Our starting design is an antibody Fv modelled against a YlxR domain-containing protein from the Terrabacteria group. Nothing here was assayed; every structure and every effect on binding is a model's prediction.

The target: MEAPTIAQGVRPRRQPQRTCIACRAEQGKRELIRLVRTPEGRVRVDPSGKANGRGAYVHPNRECWEKALRGGTIKNALKITPAVDDIEALRAFGLALPAKEGDSV

The starting design: VH: QVQLVQSGAEVKKPGASVKVSCKASGYTFTTDFIHWVRQAPGQRLEWMGWIIPISGNTRYSQKFQDRVTITRDTSTTTAYMELSSLRSEDTAVYYCALFSFYNKKGGLDIWGQGTMVTVSS VL: DIVMTQSPDSLAVSLGERATINCKSSQSLLFSNYNKNYLAWYQQKPGQPPNLLIYWASTRASGVPDRFSGSGSGTDFTLTISSLQAEDVAVYYCHQYYYFSYTFGGGTKVEIK

Co-folded model of the target and the binder:
């Protein structure tokens, strides 16, 4: 039973990055959840991280999800006005996320 | 519907490690939080940690963080919890549980059947 | 961590009578932006995993009988079984999911008097 080898992924100062559409100026970016605009024009959480379509990224905490759902943040990032049912599904997802406790991993 | 099916009971000696599996079925295993919770005989439920399957991101209880590793394999829809340096007080039933968000629910609404781990000399 | 304190540790209630279980958190579980309390209740029968009864402090999970209700807000919460049935003999746990470091109450064993 070997401990996992963690090369650059654990709290590095420099890593390939995606920017959270909610907090944009965040330092030391963490793993993000991808939202995708599907070819059918729907907006959903992308479980694989690889679904076809334009992507946008949000930190997995309530505060960033609330901010992402406000105003035109998703519309600007994904270039589509999300369907009402899609917004409601995203809001329900965000409800389940933990509050930000400071340094998220 | 959604089910979590765990690996079978284990008997271990002190100092060994155990790796419990938790296979999800009935939906895409990616965006919920998979939690691990244990319960020693006659004791309260004790949260050990969680994983976000889509990212692999984990959090561990401070009590267990030096000994627990939670992983997943999205291709087999399976989560794993490994506890190392076992002691007799680690004898417990280990549960995986799902935090399902698609139905606007809170709490841990889907639980595995539990895996008894017995640590004895 | 948020400390969850349940009372009583056990209680005995006659069939058809009311059972009341209290849970107190060391910090508020109310997220005012959603007006939601991040508090759940579980029932656990011998040899079984916990079963979710109540979430968001007062919302009954699907399939849970109407005799189970949750109330309270902030730091003080109550689970009520309005008319105890034989099948309600179990241990009941409260659970906070406000922060990622989930914590559970110590449990309340409910028995038939």
């Amino acid at each position: 039973m070997e401990a996992p080898t963690i090369a650059q992924g654990v709290r590095p100062r420099r890593q390939p990055q995606r920017t959270c559409i909610a907090c944009r100026a965040e330092q030391g970016k963490r793993e993000l959840i991808r939202l995708v605009r599907t070819p059918e024009g729907r907006v959903r959480v992308d479980p694989s991280g690889k679904a076809n379509g334009r992507g946008a990224y949000v930190h997995p905490n309530r505060e960033c999800w609330e901010k992402a759902l406000r105003g035109g943040t998703i519309k600007n990032a994904l270039k589509i006005t999300p369907a009402v049912d899609d917004i409601e599904a995203l809001r329900a997802f965000g409800l389940a996320l933990p509050a930000k406790e400071g340094d998220s991993v | 519907q959604v089910q979590l099916v765990q690996s079978g009971a284990e008997v271990k000696k002190p100092g060994a490690s155990v790796k419990v599996s938790c296979k999800a079925s009935g939906y895409t295993f990616t965006t919920d939080f998979i939690h691990w919770v244990r319960q020693a005989p006659g004791q309260r439920l004790e949260w050990m940690g969680w994983i976000i399957p889509i990212s692999g991101n984990t959090r561990y209880s401070q009590k267990f963080q030096d000994r627990v590793t939670i992983t997943r394999d999205t291709s087999t829809t399976t989560a794993y919890m490994e506890l190392s340096s076992l002691r007799s007080e680690d004898t417990a039933v280990y549960y995986c549980a799902l935090f399902s968000f698609y139905n606007k629910k809170g709490g841990l609404d889907i639980w595995g059947q539990g895996t008894m781990v017995t640590v004895s000399s | 961590d948020i400390v969850m304190t349940q009372s009583p540790d056990s209680l005995a209630v006659s069939l058809g009578e009311r059972a009341t279980i209290n849970c107190k958190s060391s910090q508020s579980l109310l997220f005012s932006n959603y007006n939601k309390n991040y508090l759940a209740w579980y029932q656990q029968k011998p040899g079984q995993p916990p079963n979710l009864l109540i979430y968001w402090a007062s919302t009954r999970a699907s399939g849970v009988p109407d005799r189970f209700s949750g109330s309270g807000s902030g730091t003080d919460f109550t689970l009520t079984i309005s008319s105890l049935q034989a099948e309600d003999v179990a241990v009941y746990y409260c659970h906070q999911y406000y922060y990622f470091s989930y914590t559970f109450g110590g449990g309340t064993k409910v028995e038939i008097k």

Binder residues carry H: or L: for the heavy or light chain and are numbered sequentially along each, not by an antibody scheme. Target residues have no prefix.

The heavy chain lies against a largely nonpolar surface that includes V45, P47, P60, F93, A96 and L97. The light chain's CDR-L1 meets the helical residues R62, E66 and L95, while CDR-L3 follows the loop from P98 to E101. Each mutant is compared with the working design, the best so far.

Does H:T31N/L:Y34F leave affinity intact? No, predicted affinity drops. H:T31 rests against V45, P47 and F93, and L:Y34 against R62, E66 and L95. The mutant cannot be placed reliably. Asparagine may suit that nonpolar patch less well than threonine, but the two changes cannot be separated.

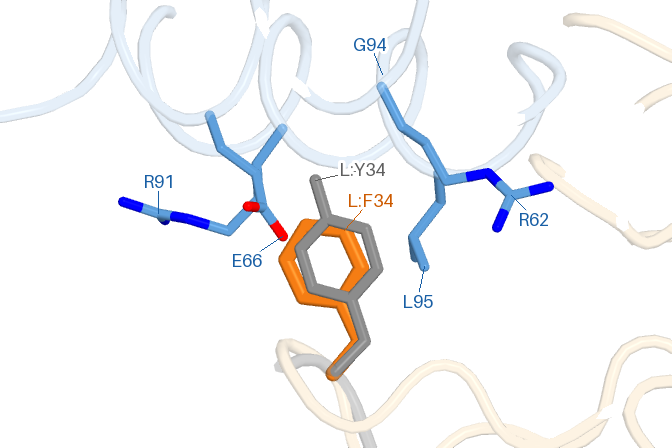
L:Y34F overlaid on the earlier pose near R62, E66 and L95, with the old side chain gray, the new one orange and target residues blue. Throughout, dashed lines are the polar contacts of just the one model drawn; the text counts only contacts that most of the models share.

Is H:T30Q/L:Y38P better, worse or the same for binding? Worse, the model says. H:T30 only grazes P47, whereas L:Y38 hydrogen-bonds to R62 and the backbone of L95. Proline can supply neither bond, a plausible cause, though the new pose is too uncertain to confirm it.

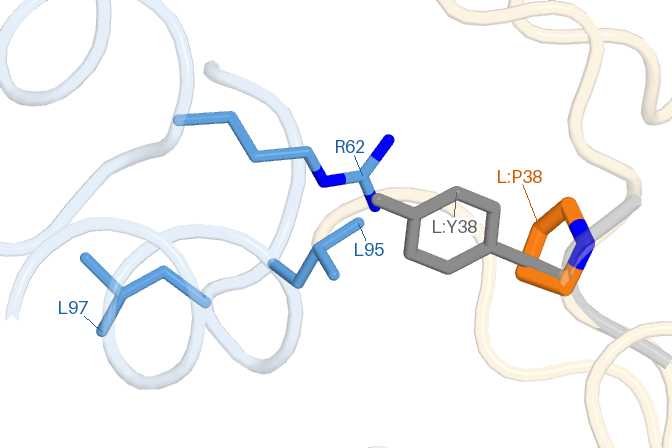
L:Y38P overlaid on the earlier pose near R62, L95 and L97.

Should we prioritize H:R59P/H:F99Q? Yes, predicted binding rises, and this becomes the working design. Position H:59 gives up a glancing contact with the target's S104, and H:Q99 merely brushes A96, where phenylalanine sat firmly. The benefit may come from a shift in pose: H:F33 gains F93, H:W50 gains P98 and L:Y34 hydrogen-bonds to R91, although L:N33 no longer nestles against E66.

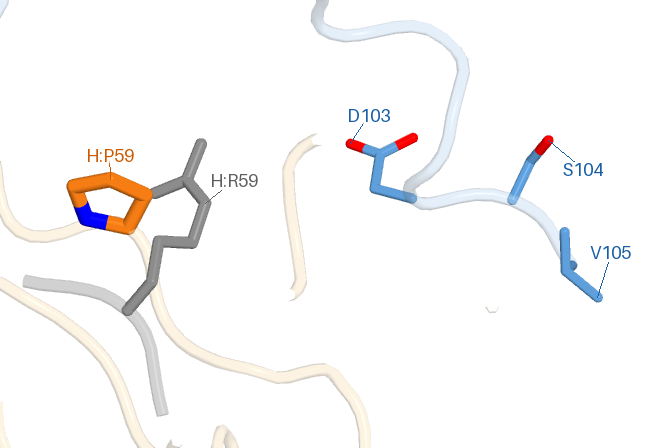
H:R59P beside the target's D103, S104 and V105.

True or false: H:I54H/L:F31Y/L:Y34F binds less tightly than the working design. False; it is predicted to bind far more tightly, and we keep all three changes. H:H54 lies along S48 and G49, where isoleucine met P47 and S48, and H:P53 takes up P47. L:Y31 keeps the ring's contacts with R62 and E66 and adds a hydrogen bond to E66, whose carboxylate suits a hydroxyl. L:F34 gives up bonds to E66 and R91 and settles against R62, E66 and L95. L:Y34F also appeared in a losing mutant, so its companions or the shifted pose evidently matter.

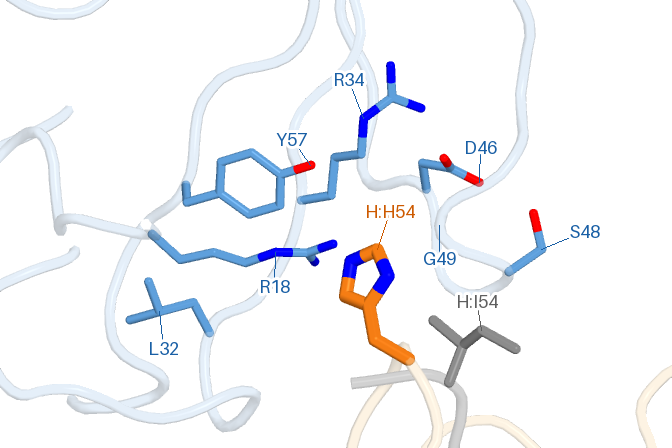
H:I54H near D46, S48 and G49.

Is binding enhanced by H:F101I/L:Y31F? No, it is predicted to be greatly diminished, and no dependable pose emerges. H:F101 spreads across F93, A96 and L97, a surface the smaller isoleucine may cover poorly. L:Y31F removes the hydroxyl that bonds to E66. Either loss could matter.

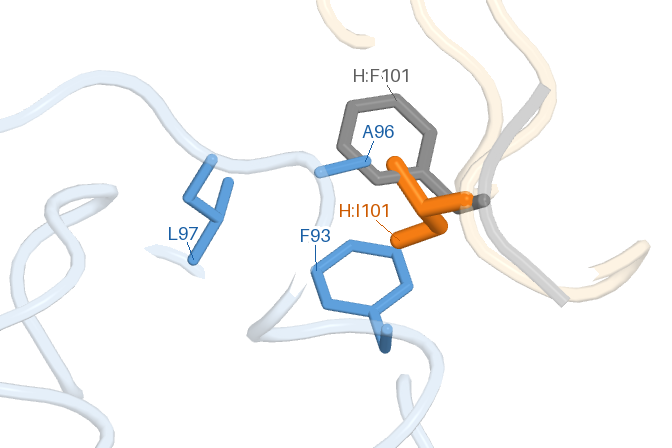
H:F101I overlaid on the earlier pose near F93, A96 and L97.

True or false: with H:I52H/L:Y98D, the antibody no longer binds as well. True; predicted binding is far weaker. H:I52 sits against E31 and P60, and L:Y98 touches A99 while bonding through its backbone to R62 and A99. Both replacements are more polar, but without a trustworthy pose we cannot say what gives way.

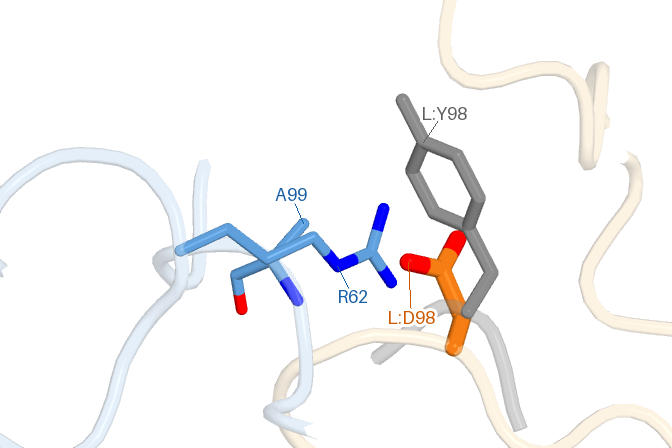
L:Y98D overlaid on the earlier pose near R62 and A99.

Does affinity survive H:G56A/L:F34L? No, computed affinity falls sharply. H:A56 actually gains contact and a backbone hydrogen bond with R30, which glycine only skimmed. But L:L34 scarcely reaches L95 and misses R62 and E66, all of which phenylalanine covered, and H:K104 loses L95. The missing ring looks the likelier cause.

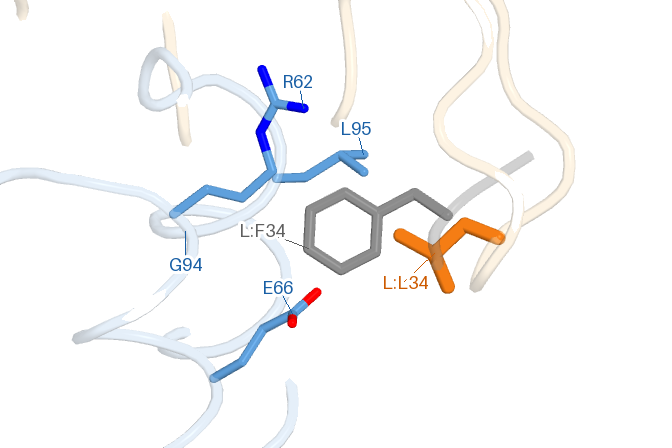
L:F34L near R62, E66 and L95.

Would you call H:I52K/H:Y102K better, worse or the same? Far worse, by prediction, with no credible placement on the target. H:I52 contacts E31 and P60, and H:Y102 contacts A89 and F93. Lysines probably fit these mostly nonpolar surroundings badly, even with the acidic E31 nearby.

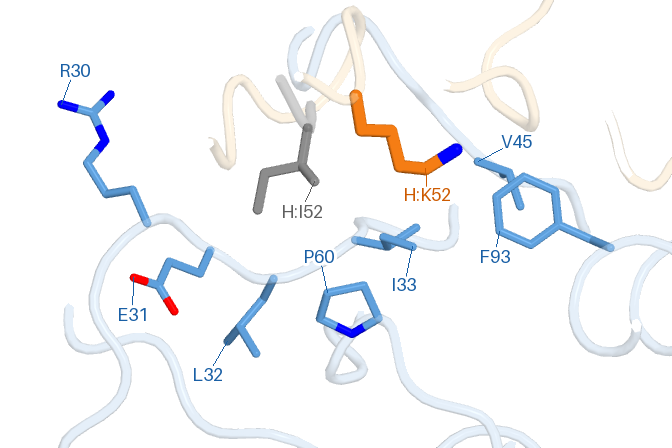
H:I52K overlaid on the earlier pose near E31, I33 and P60.

Should H:D32Y/H:F33L/H:Y102F be high on our list to make? No, predicted binding falls steeply. Position H:32 makes no lasting contact before or after. H:L33 loses phenylalanine's hold on F93, and H:F102 keeps F93 but loses A89. Thinner coverage around F93 may be the cost.

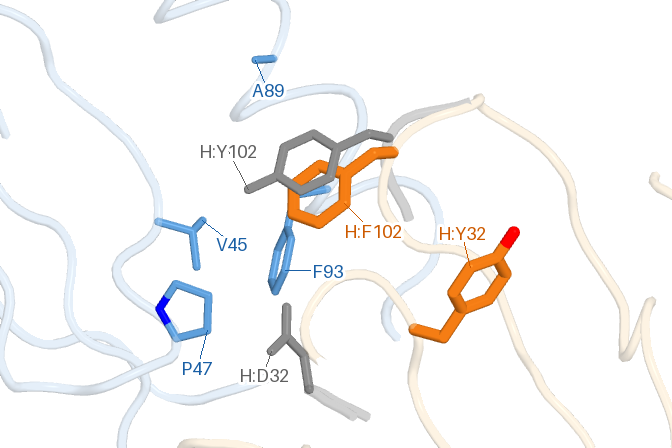
H:Y102F and H:D32Y near V45, P47, A89 and F93.

True or false: H:H54I/L:Y38F binds less tightly than the working design. True, and the predicted loss is large, with the pose left unresolved. Isoleucine replaces the histidine lying along S48 and G49, though earlier designs docked with it. That points suspicion at L:Y38F, which lacks the hydroxyl for bonding to R62 and the L95 backbone.

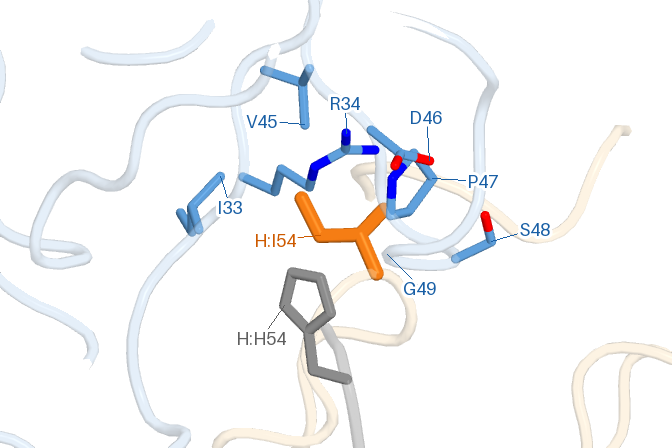
H:H54I overlaid on the earlier pose near P47, S48 and G49.

Does H:K104S/L:F100E enhance binding? Yes, in the model it does, and both changes join the working design. H:K104 leaned on A92 and L95; the short serine instead hydrogen-bonds to the A92 backbone. L:E100 keeps phenylalanine's contact with P98 and adds a backbone bond with A99. L:Y99 also gains K100 and L:S101 bonds to E101, while H:Y102 loses A89. A closer fit along the target's loop may matter more than the new charge.

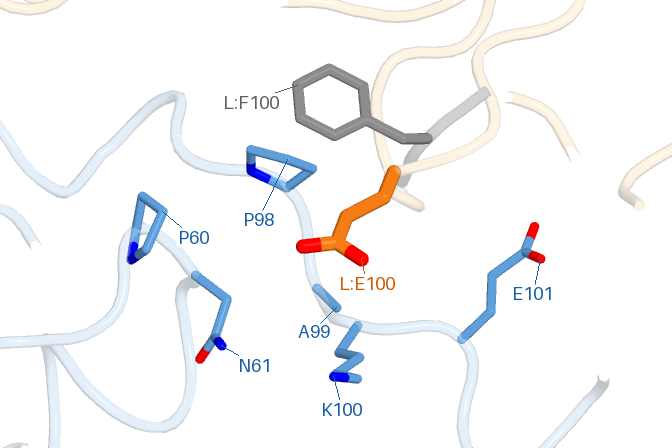
L:F100E near P98, A99, K100 and E101.

True or false: H:Q99M/L:F34Q no longer binds as well as the working design. True; it is expected to bind far less well. H:M99 meets A96 more fully than glutamine did, and L:Q34 bonds to E66 and keeps L95, but loses R62. Meanwhile H:F101 loses L97, H:Y102 loses F93 and H:S104 loses its bond to A92. The local gains seem outweighed by a loosened CDR-H3.

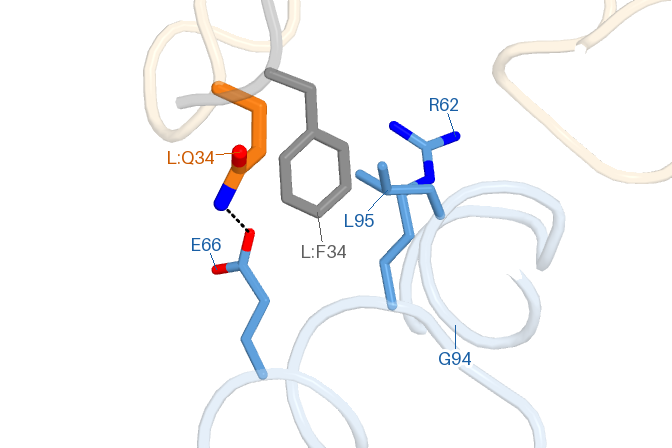
L:F34Q near R62, E66 and L95.

Is affinity intact after H:S104Y/L:Y98T? No, predicted affinity drops a long way. L:T98 preserves the backbone bonds to R62 and A99. H:Y104, however, only brushes A92, without serine's bond, while H:F101 loses A96 and L97 and H:Y102 loses V45. The bulky ring may be displacing CDR-H3.

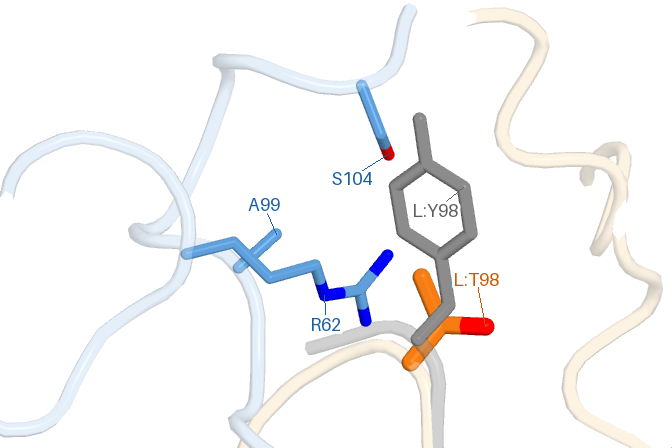
L:Y98T near the target's R62, A99 and S104.

How does H:H54D/L:Y102V compare: better, worse or the same? About the same in predicted binding, so the working design stays. H:D54 keeps S48 but drops P47 and G49, and L:V102 loses tyrosine's contact with P98, as does H:W50. H:F33 trades F93 for P60 and L97, and H:T31 gains V45, which may compensate.

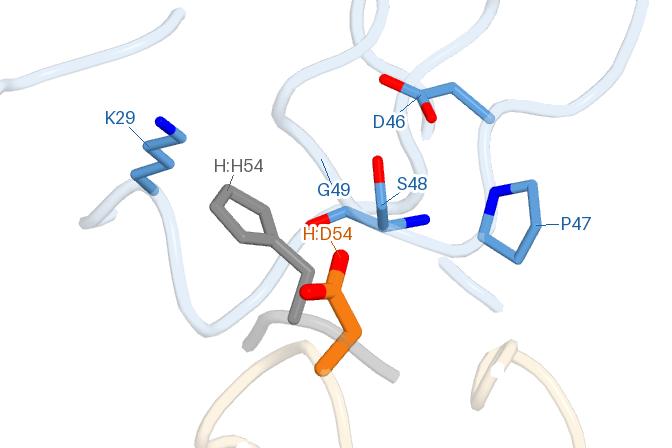
H:H54D near P47, S48 and G49.

Should we prioritize H:K105M/L:Y99V? No, computed binding falls. Position H:105 just skims A96 with either side chain. L:Y99 spans A99, K100 and E101, whereas valine reaches only A99, and the neighbouring bonds from L:E100 to A99 and L:S101 to E101 disappear. The long ring probably steadies this stretch.

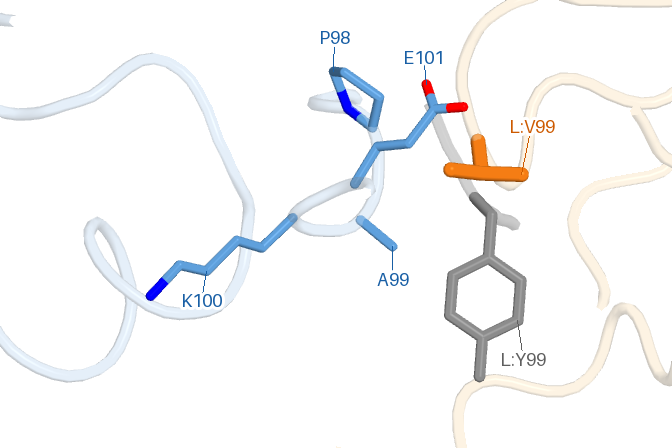
L:Y99V beside the loop from P98 to E101.

True or false: L:N33R/L:Y99T binds less tightly than the working design. True, as modelled. L:R33 turns asparagine's hydrogen bond with E66 into a salt bridge, but brings its positive charge close to R70. L:T99 makes only faint contact with the loop that tyrosine covered, and H:W50 and L:Y102 both lose P98. Repulsion and the shorter side chain could each contribute.

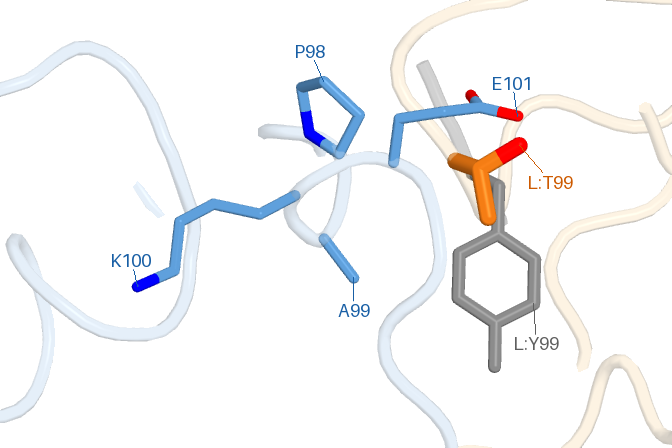
L:Y99T beside the loop from P98 to E101.

Is binding enhanced by L:K36R/L:Y98S? No, it is predicted to weaken greatly. L:R36 loses lysine's contact with L95, while L:S98 keeps the backbone bonds and adds another bond to R62. Elsewhere, H:S104 loses its bond to A92 and L:Y31 lies less snugly against E66, though other contacts form. These exchanges do not clearly explain so large a drop.

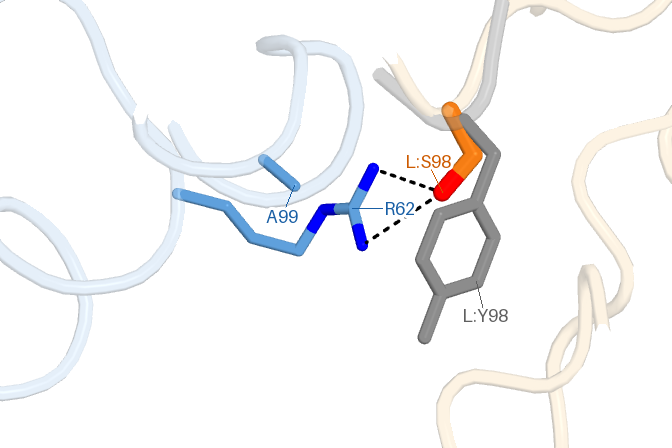
L:Y98S near R62 and A99.

True or false: with L:F34Y/L:E100F, binding is no longer as good. True; predicted binding is far poorer. Both changes restore starting residues. L:Y34 keeps L95 but trades R62 and E66 for R91, and L:F100 keeps P98 without the backbone bond to A99. The bonds from L:N33 to E66 and H:S104 to A92 also go. This supports the pair we had kept, without apportioning credit.

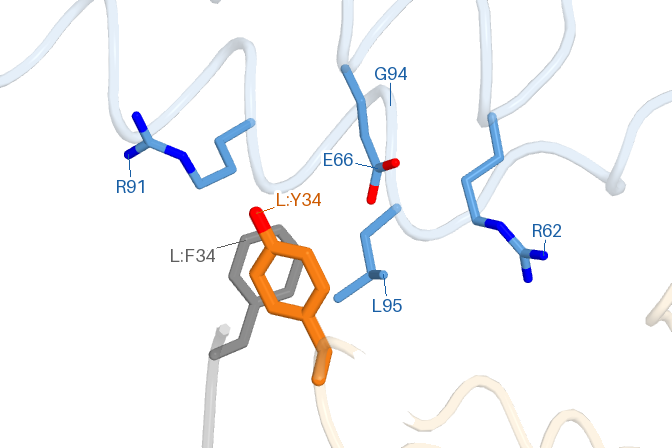
L:F34Y near R62, E66, R91 and L95.

The best design overall is therefore H:I54H/H:R59P/H:F99Q/H:K104S/L:F31Y/L:Y34F/L:F100E. It is predicted to bind far better than the start, and its interface is modelled with confidence.

Its sequence: VH: QVQLVQSGAEVKKPGASVKVSCKASGYTFTTDFIHWVRQAPGQRLEWMGWIIPHSGNTPYSQKFQDRVTITRDTSTTTAYMELSSLRSEDTAVYYCALQSFYNSKGGLDIWGQGTMVTVSS VL: DIVMTQSPDSLAVSLGERATINCKSSQSLLYSNFNKNYLAWYQQKPGQPPNLLIYWASTRASGVPDRFSGSGSGTDFTLTISSLQAEDVAVYYCHQYYYESYTFGGGTKVEIK

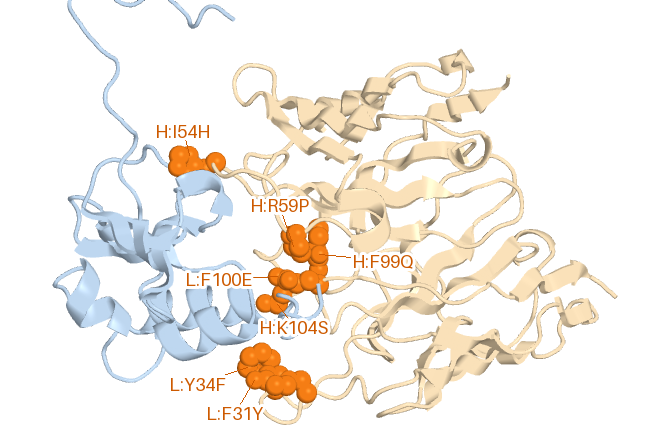
The final complex, with the target pale blue, the binder pale orange and side chains that differ from the start as orange spheres.

So what does this target want? Every mutant combined changes, so preferences at single positions are inferences. The predictions favor aromatic rings at H:F33, H:F101 and H:Y102 over the nonpolar surface around F93, a nonpolar H:I52 against P60, and a small hydrogen-bonding H:S104 by the A92 backbone. Around R62, E66 and L95, they favor tyrosine hydroxyls at L:Y31 and L:Y38, with a plain phenyl ring at L:F34. Along P98 to E101, they favor a long ring at L:Y99 and backbone bonds from L:Y98 and L:E100; tyrosine remains the safest choice at L:98, though those bonds do not explain why. H:54 and L:102 appear more forgiving.

The predictions argue against shrinking those key rings, putting lysine on the nonpolar patch or crowding H:104, and they suggest caution with positive charge near R70. An extra hydrogen bond or salt bridge is not expected to help when the surrounding contacts loosen.